# A nanobody against Hfq, one mutant at a time

A glutamine reaches out from a strand of the target, with a glutamate and a valine nearby: a polar side chain, a charge and a hydrophobic spot on one small surface. The protein is the RNA chaperone Hfq from a Planctomycetota bacterium, and the binder is a nanobody. Every structure and binding effect here comes from computation, with nothing measured.

Target: MGTLPALKVFEEEISQLKKQVEGIRKKMKAAGPGPASADILNRYVGKRVAFALRNGQEVAATLVEHDRYNCLVETGDGQMVLLKHAIDTVKPLE

Starting nanobody: QVQLQESGGGLVQAGGSLRLSCAASGTTVSTNNSGWYRQAPGKEREFVATILTDGRTVYADSVKGRFTISRDNAKNTVYLQMNSLKPEDTAVYYCAVHDLSRGYQTYWGQGTQVTVSS

Numbering runs sequentially along each chain, without an antibody scheme. The glutamine is the target's Q79, its neighbours are E74 and V64, and the site takes in a loop from T75 to G78. Each substitution is made in the nanobody and judged against the template, the best design so far.

## Y104R

Q: The binder's Y104, in CDR3, rests on the target's L72, Q79 and V81. Does Y104R sacrifice predicted binding strength?

A: No, predicted strength is preserved, and the template stays. R104 makes no steady contact, so the ring's packing seems dispensable here.

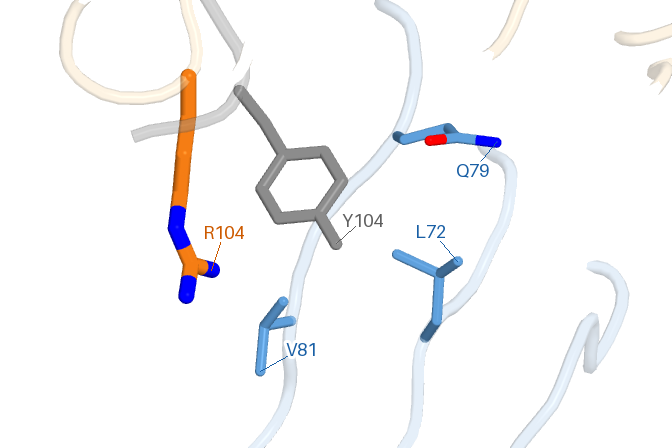
Y104R beside the target's L72, Q79 and V81, with the old side chain gray, the new one orange and target residues blue. The close-ups each come from a single predicted structure, whose polar contacts are dashed; the text goes by what most predictions agree on, which may be fewer bonds.

## Q105K

Q: The binder's Q105, also in CDR3, has no steady contact with the target. With Q105K, would the modelled binder hold on more firmly?

A: Yes, more firmly, and this mutant becomes the template. K105 makes no steady contact either. Added positive charge may suit a site with several acidic residues, but that is conjecture.

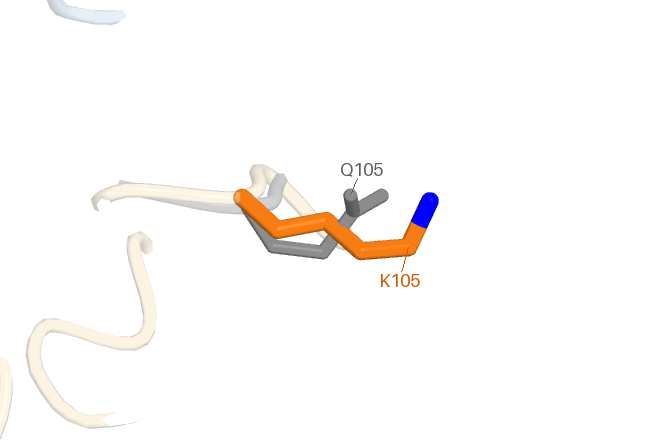
Q105K, with no target residue close enough to draw.

## T50I+Y104L

Q: The binder's T50, in CDR2, packs against the target's V64 and hydrogen-bonds to E74 and Q79. Y104 now touches only the target's V81. Is T50I+Y104L neutral for predicted binding?

A: No, it is predicted to be very detrimental, with no reliable bound arrangement. Isoleucine lacks the hydroxyl behind those hydrogen bonds, a plausible cause, though the two substitutions are not separated.

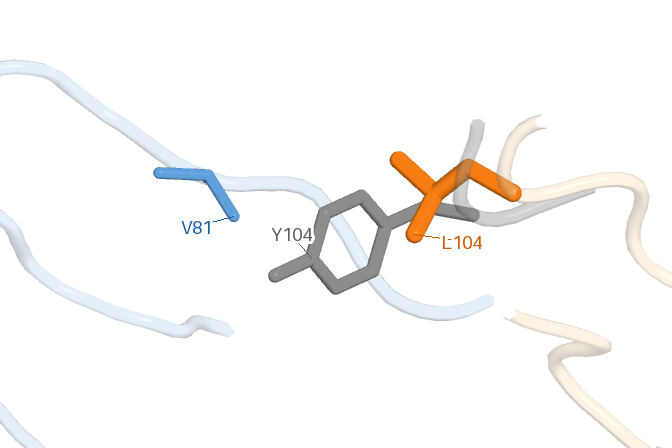
Y104L overlaid on the template's pose, near the target's V81.

## V58G+T106L

Q: The binder's V58, in CDR2, sits against the target's V64, while T106 in CDR3 grazes the target's D77, G78 and Q79. Does V58G+T106L leave predicted binding intact?

A: No, modelled binding is severely impaired, and no clear pose emerges. Glycine may uncover V64 and loosen the binder's strand, or leucine may crowd the target's loop.

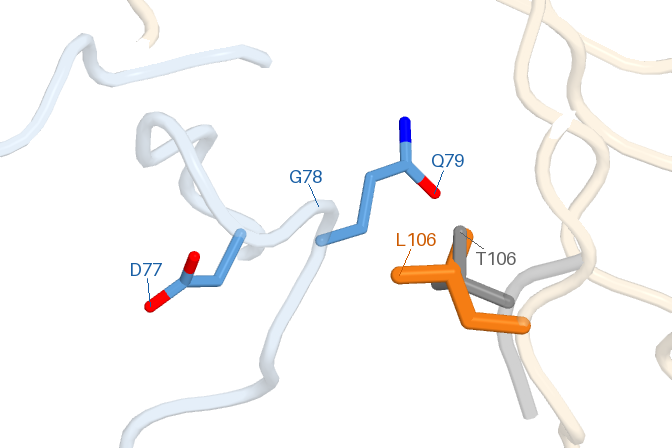
T106L overlaid on the template's pose, near the target's D77, G78 and Q79.

## R102K

Q: The binder's R102, in CDR3, makes no lasting contact. Does R102K cost any predicted strength?

A: No, it is essentially preserved, and the template is unchanged. K102 also stays clear of the target and keeps the charge, so little difference is expected.

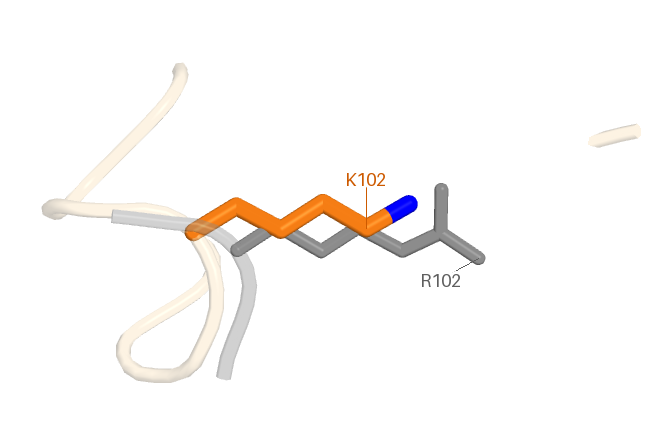
R102K, with no target residue near enough to show.

## L52W+H98P

Q: The binder's L52, in CDR2, leans on the target's V64, and H98 in CDR3 leans on the target's Q79. Would L52W+H98P give a firmer predicted hold?

A: No, a far weaker one, with no dependable placement. Tryptophan may be too bulky, or proline, which lacks a backbone NH, may distort the base of CDR3.

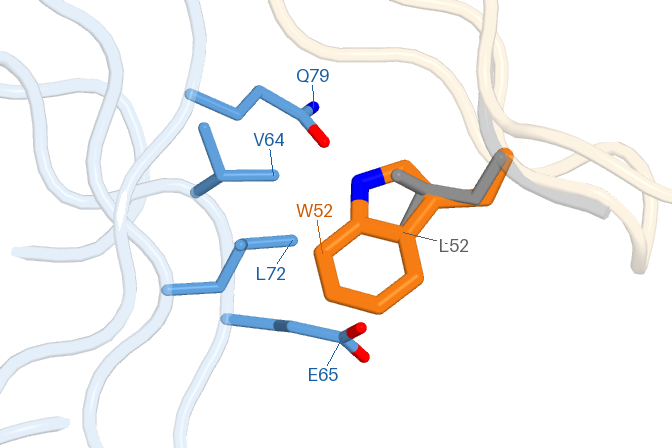
L52W overlaid on the template's pose, with the target's V64, E65, L72 and Q79.

## L52I+Y104D

Q: The binder's L52 covers the target's V64, and Y104 touches the target's V81. Is L52I+Y104D neutral in the prediction?

A: No, it is strongly detrimental, leaving the modelled pose uncertain. Isoleucine branches nearer the backbone and may fit badly, while aspartate brings negative charge toward an acidic site. Lost ring packing alone is an unlikely cause, given Y104R.

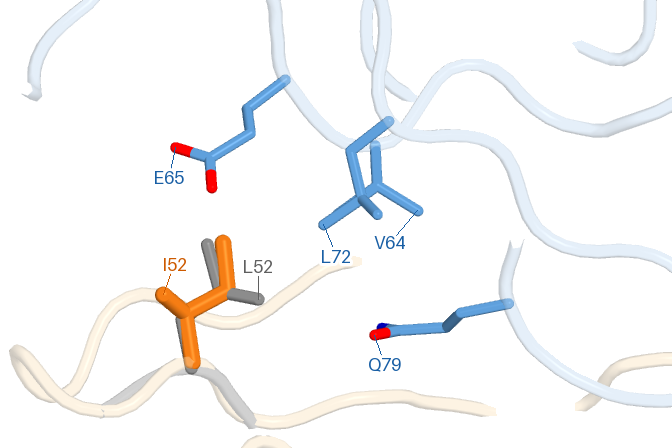
L52I overlaid on the template's pose, with the target's V64, E65, L72 and Q79.

## D54G+T106S

Q: The binder's D54, in CDR2, has no steady contact, and T106 brushes the target's D77, G78 and Q79. Does predicted binding survive D54G+T106S?

A: Yes, and it improves, making this the template. Neither new residue contacts the target steadily, but the binder's R56 gains a hydrogen bond to the backbone of the target's V64. Glycine may let CDR2 settle while removing a negative charge, though neither substitution can be credited alone.

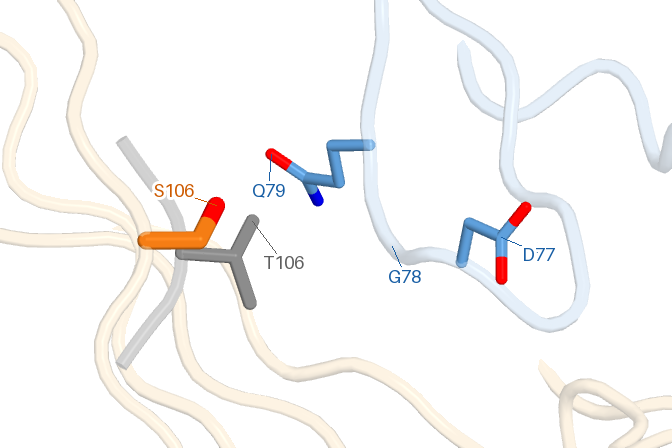
T106S beside the target's D77, G78 and Q79.

## T50R

Q: The binder's T50 now packs against the target's V64 and E74, still hydrogen-bonding to E74 and Q79. Does T50R sacrifice predicted strength?

A: Yes, heavily, and no convincing complex forms in the model. Arginine could in principle pair with E74, but it probably cannot fit where a short hydroxyl serves two partners.

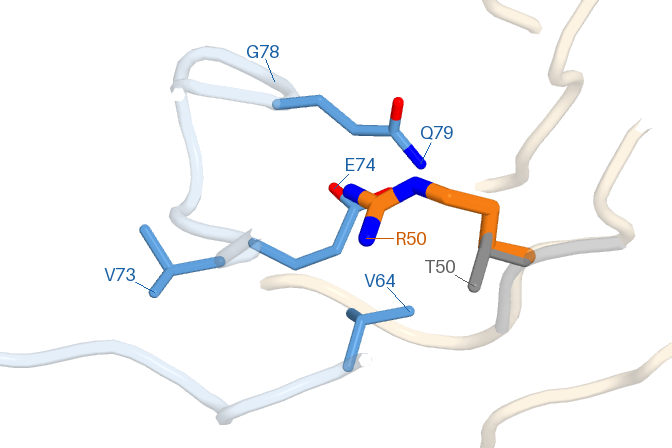
T50R overlaid on the template's pose, among the target's V64, V73, E74, G78 and Q79.

## T50K

Q: Take the same threonine, bonded to the target's E74 and Q79. With T50K, would the modelled grip be firmer?

A: No, far less firm, with no settled pose. Lysine is slimmer than arginine but still long, so opposite charge apparently cannot replace threonine's close fit.

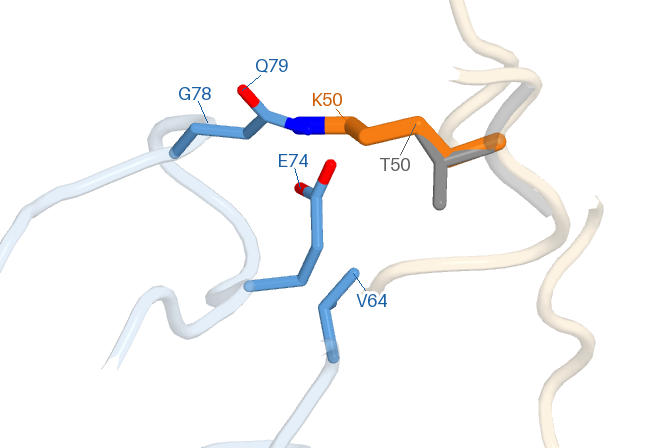
T50K overlaid on the template's pose, among the target's V64, E74, G78 and Q79.

## H98R

Q: The binder's H98 lies against the target's G78 and Q79. Is H98R neutral as far as predicted binding goes?

A: No, it is predicted to be highly detrimental, and the binder cannot be placed reliably. A compact ring probably fits against this loop in a way that arginine cannot, despite the acidic residues nearby.

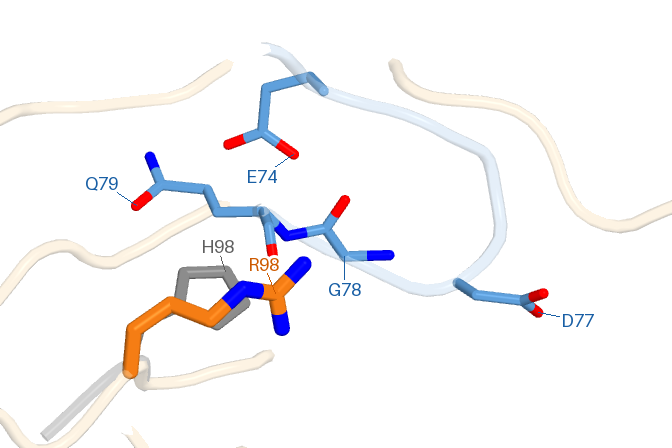
H98R overlaid on the template's pose, near the target's E74, D77, G78 and Q79.

## R56V

Q: The binder's R56, in CDR2, forms a salt bridge with the target's E65 and a hydrogen bond to the V64 backbone. Does R56V leave modelled binding intact?

A: No, it is badly impaired, with no trustworthy pose. Valine's side chain can make neither interaction, which likely explains the loss.

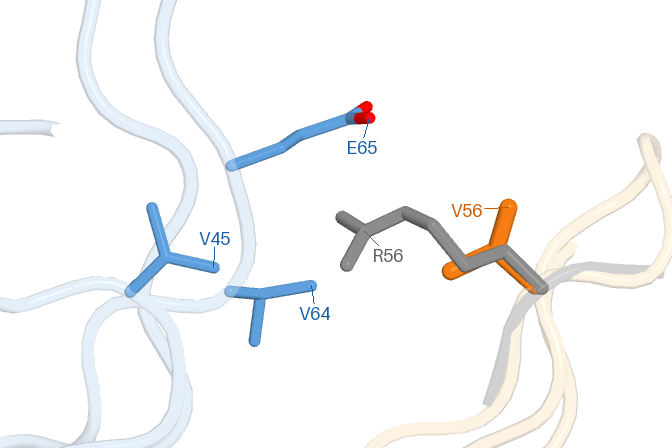
R56V overlaid on the template's pose, near the target's V45, V64 and E65.

## R56N+Y59W

Q: The binder's R56 holds the target's E65 and V64 backbone, while Y59 in CDR2 just skims the target's G46. Does R56N+Y59W give up predicted strength?

A: Yes, a great deal, and the pose is unresolved. Asparagine is polar but short and uncharged. Losing the salt bridge would fit R56V too, although tryptophan may contribute.

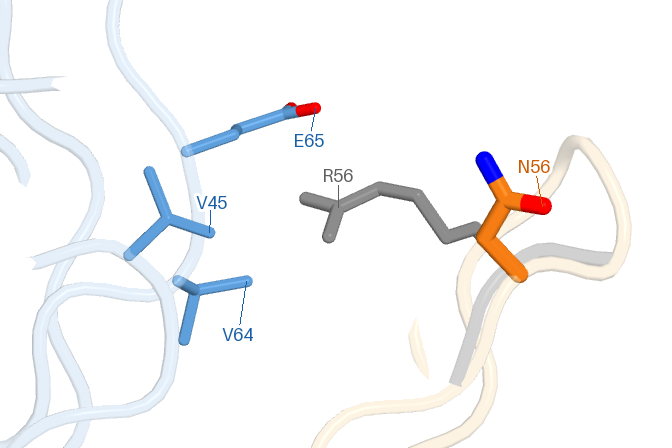
R56N overlaid on the template's pose, near the target's V45, V64 and E65.

## L100I

Q: The binder's L100, in CDR3, has no steady partner on the target. Would L100I tighten the predicted hold?

A: Yes, the modelled hold is firmer, and L100I joins the template. I100 also lacks steady contacts, so these do not explain the gain. Its branching might stiffen CDR3.

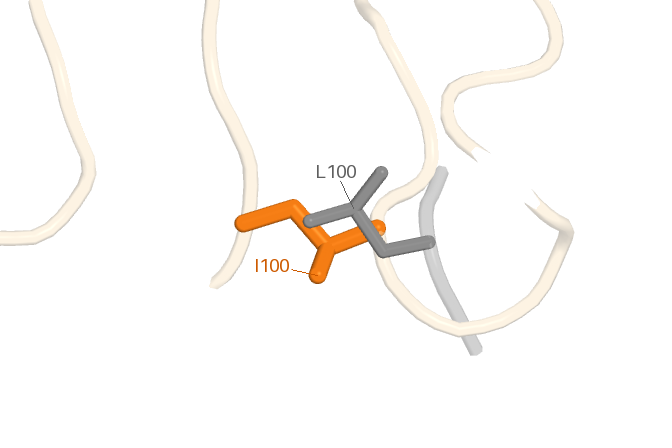
L100I, with no target residue close enough to appear.

## S106R

Q: The binder's S106 only brushes the target's D77, G78 and Q79 in the current template. Is S106R a neutral change in the prediction?

A: No, it is detrimental, so serine stays. R106 packs against the target's D77 and hydrogen-bonds to its backbone, and the binder's H98 gains a bond to the Q79 backbone. However, the binder's W108 loses its packing on the target's G78. The larger side chain may disturb the fit around this loop, outweighing the added bonds.

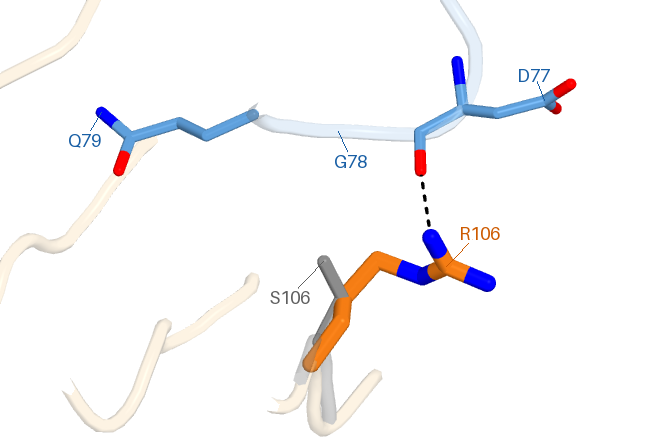
S106R beside the target's D77, G78 and Q79.

## L52M

Q: The binder's L52 still rests on the target's V64. Does L52M leave predicted binding intact?

A: Yes, essentially untouched, and the template keeps leucine. M52 packs against V64 and also reaches the target's E65. A flexible hydrophobic chain apparently does the same job.

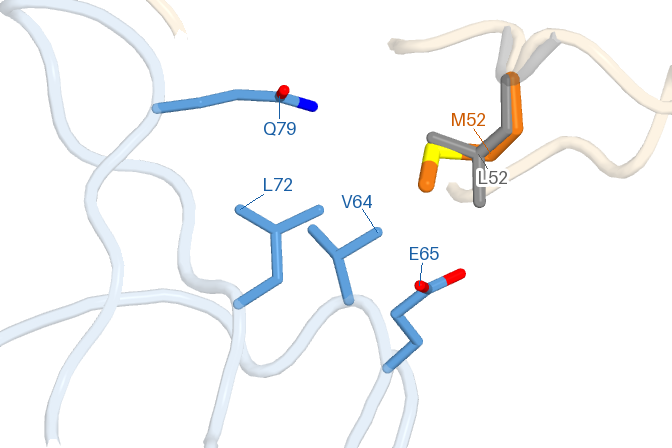
L52M with the target's V64, E65, L72 and Q79.

## T50L

Q: The binder's T50 touches the target's V64 and bonds to E74 and Q79. Does T50L sacrifice computed binding strength?

A: Yes, severely, and no credible pose remains. Leucine might suit V64, but it is larger and offers the polar partners nothing. Every replacement tried here adds bulk and removes the hydroxyl, so either could matter.

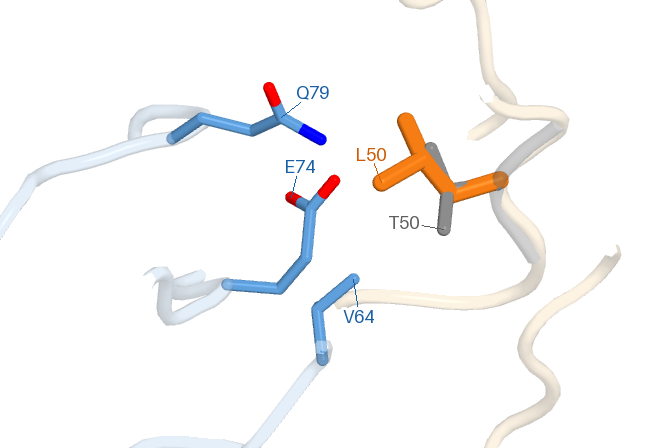
T50L overlaid on the template's pose, near the target's V64, E74 and Q79.

## The best design

The last template carries D54G+L100I+Q105K+T106S. It is predicted to bind far better than the start, with moderate confidence in the modelled interface. None of the four new side chains grips the target directly.

Final nanobody: QVQLQESGGGLVQAGGSLRLSCAASGTTVSTNNSGWYRQAPGKEREFVATILTGGRTVYADSVKGRFTISRDNAKNTVYLQMNSLKPEDTAVYYCAVHDISRGYKSYWGQGTQVTVSS

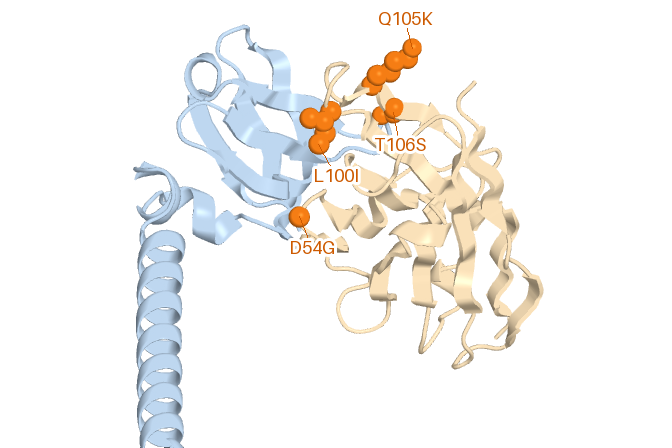
The final complex, with the target pale blue, the binder pale orange and side chains that differ from the start as orange spheres.

## What this target wants

The predictions favor a small hydroxyl side chain at binder position 50, bonding to the target's E74 and Q79, and an arginine at 56, reaching the target's E65 and V64 backbone. They favor a compact histidine at 98 against the target's G78 and Q79. The target's V64 is covered by leucine or methionine at binder position 52 and by valine at 58, though that valine is only ever replaced as part of a pair.

Other contacts persist without being tested. The binder's N33 bonds to the target's Q79, and its framework supplies Y37 for E74, R45 for the G76 backbone, K64 for the G46 backbone, F47 for T62 and E74, and W108 for D77 and G78.

The predictions argue against long or purely hydrophobic side chains at binder position 50, losing the arginine at 56, and placing arginine at 98 or 106, however inviting the acidic surface looks. Positions 102 and 104 each tolerate the substitution tried alone. The predicted gains come from leaving the central contacts in place and adjusting the loop residues around them.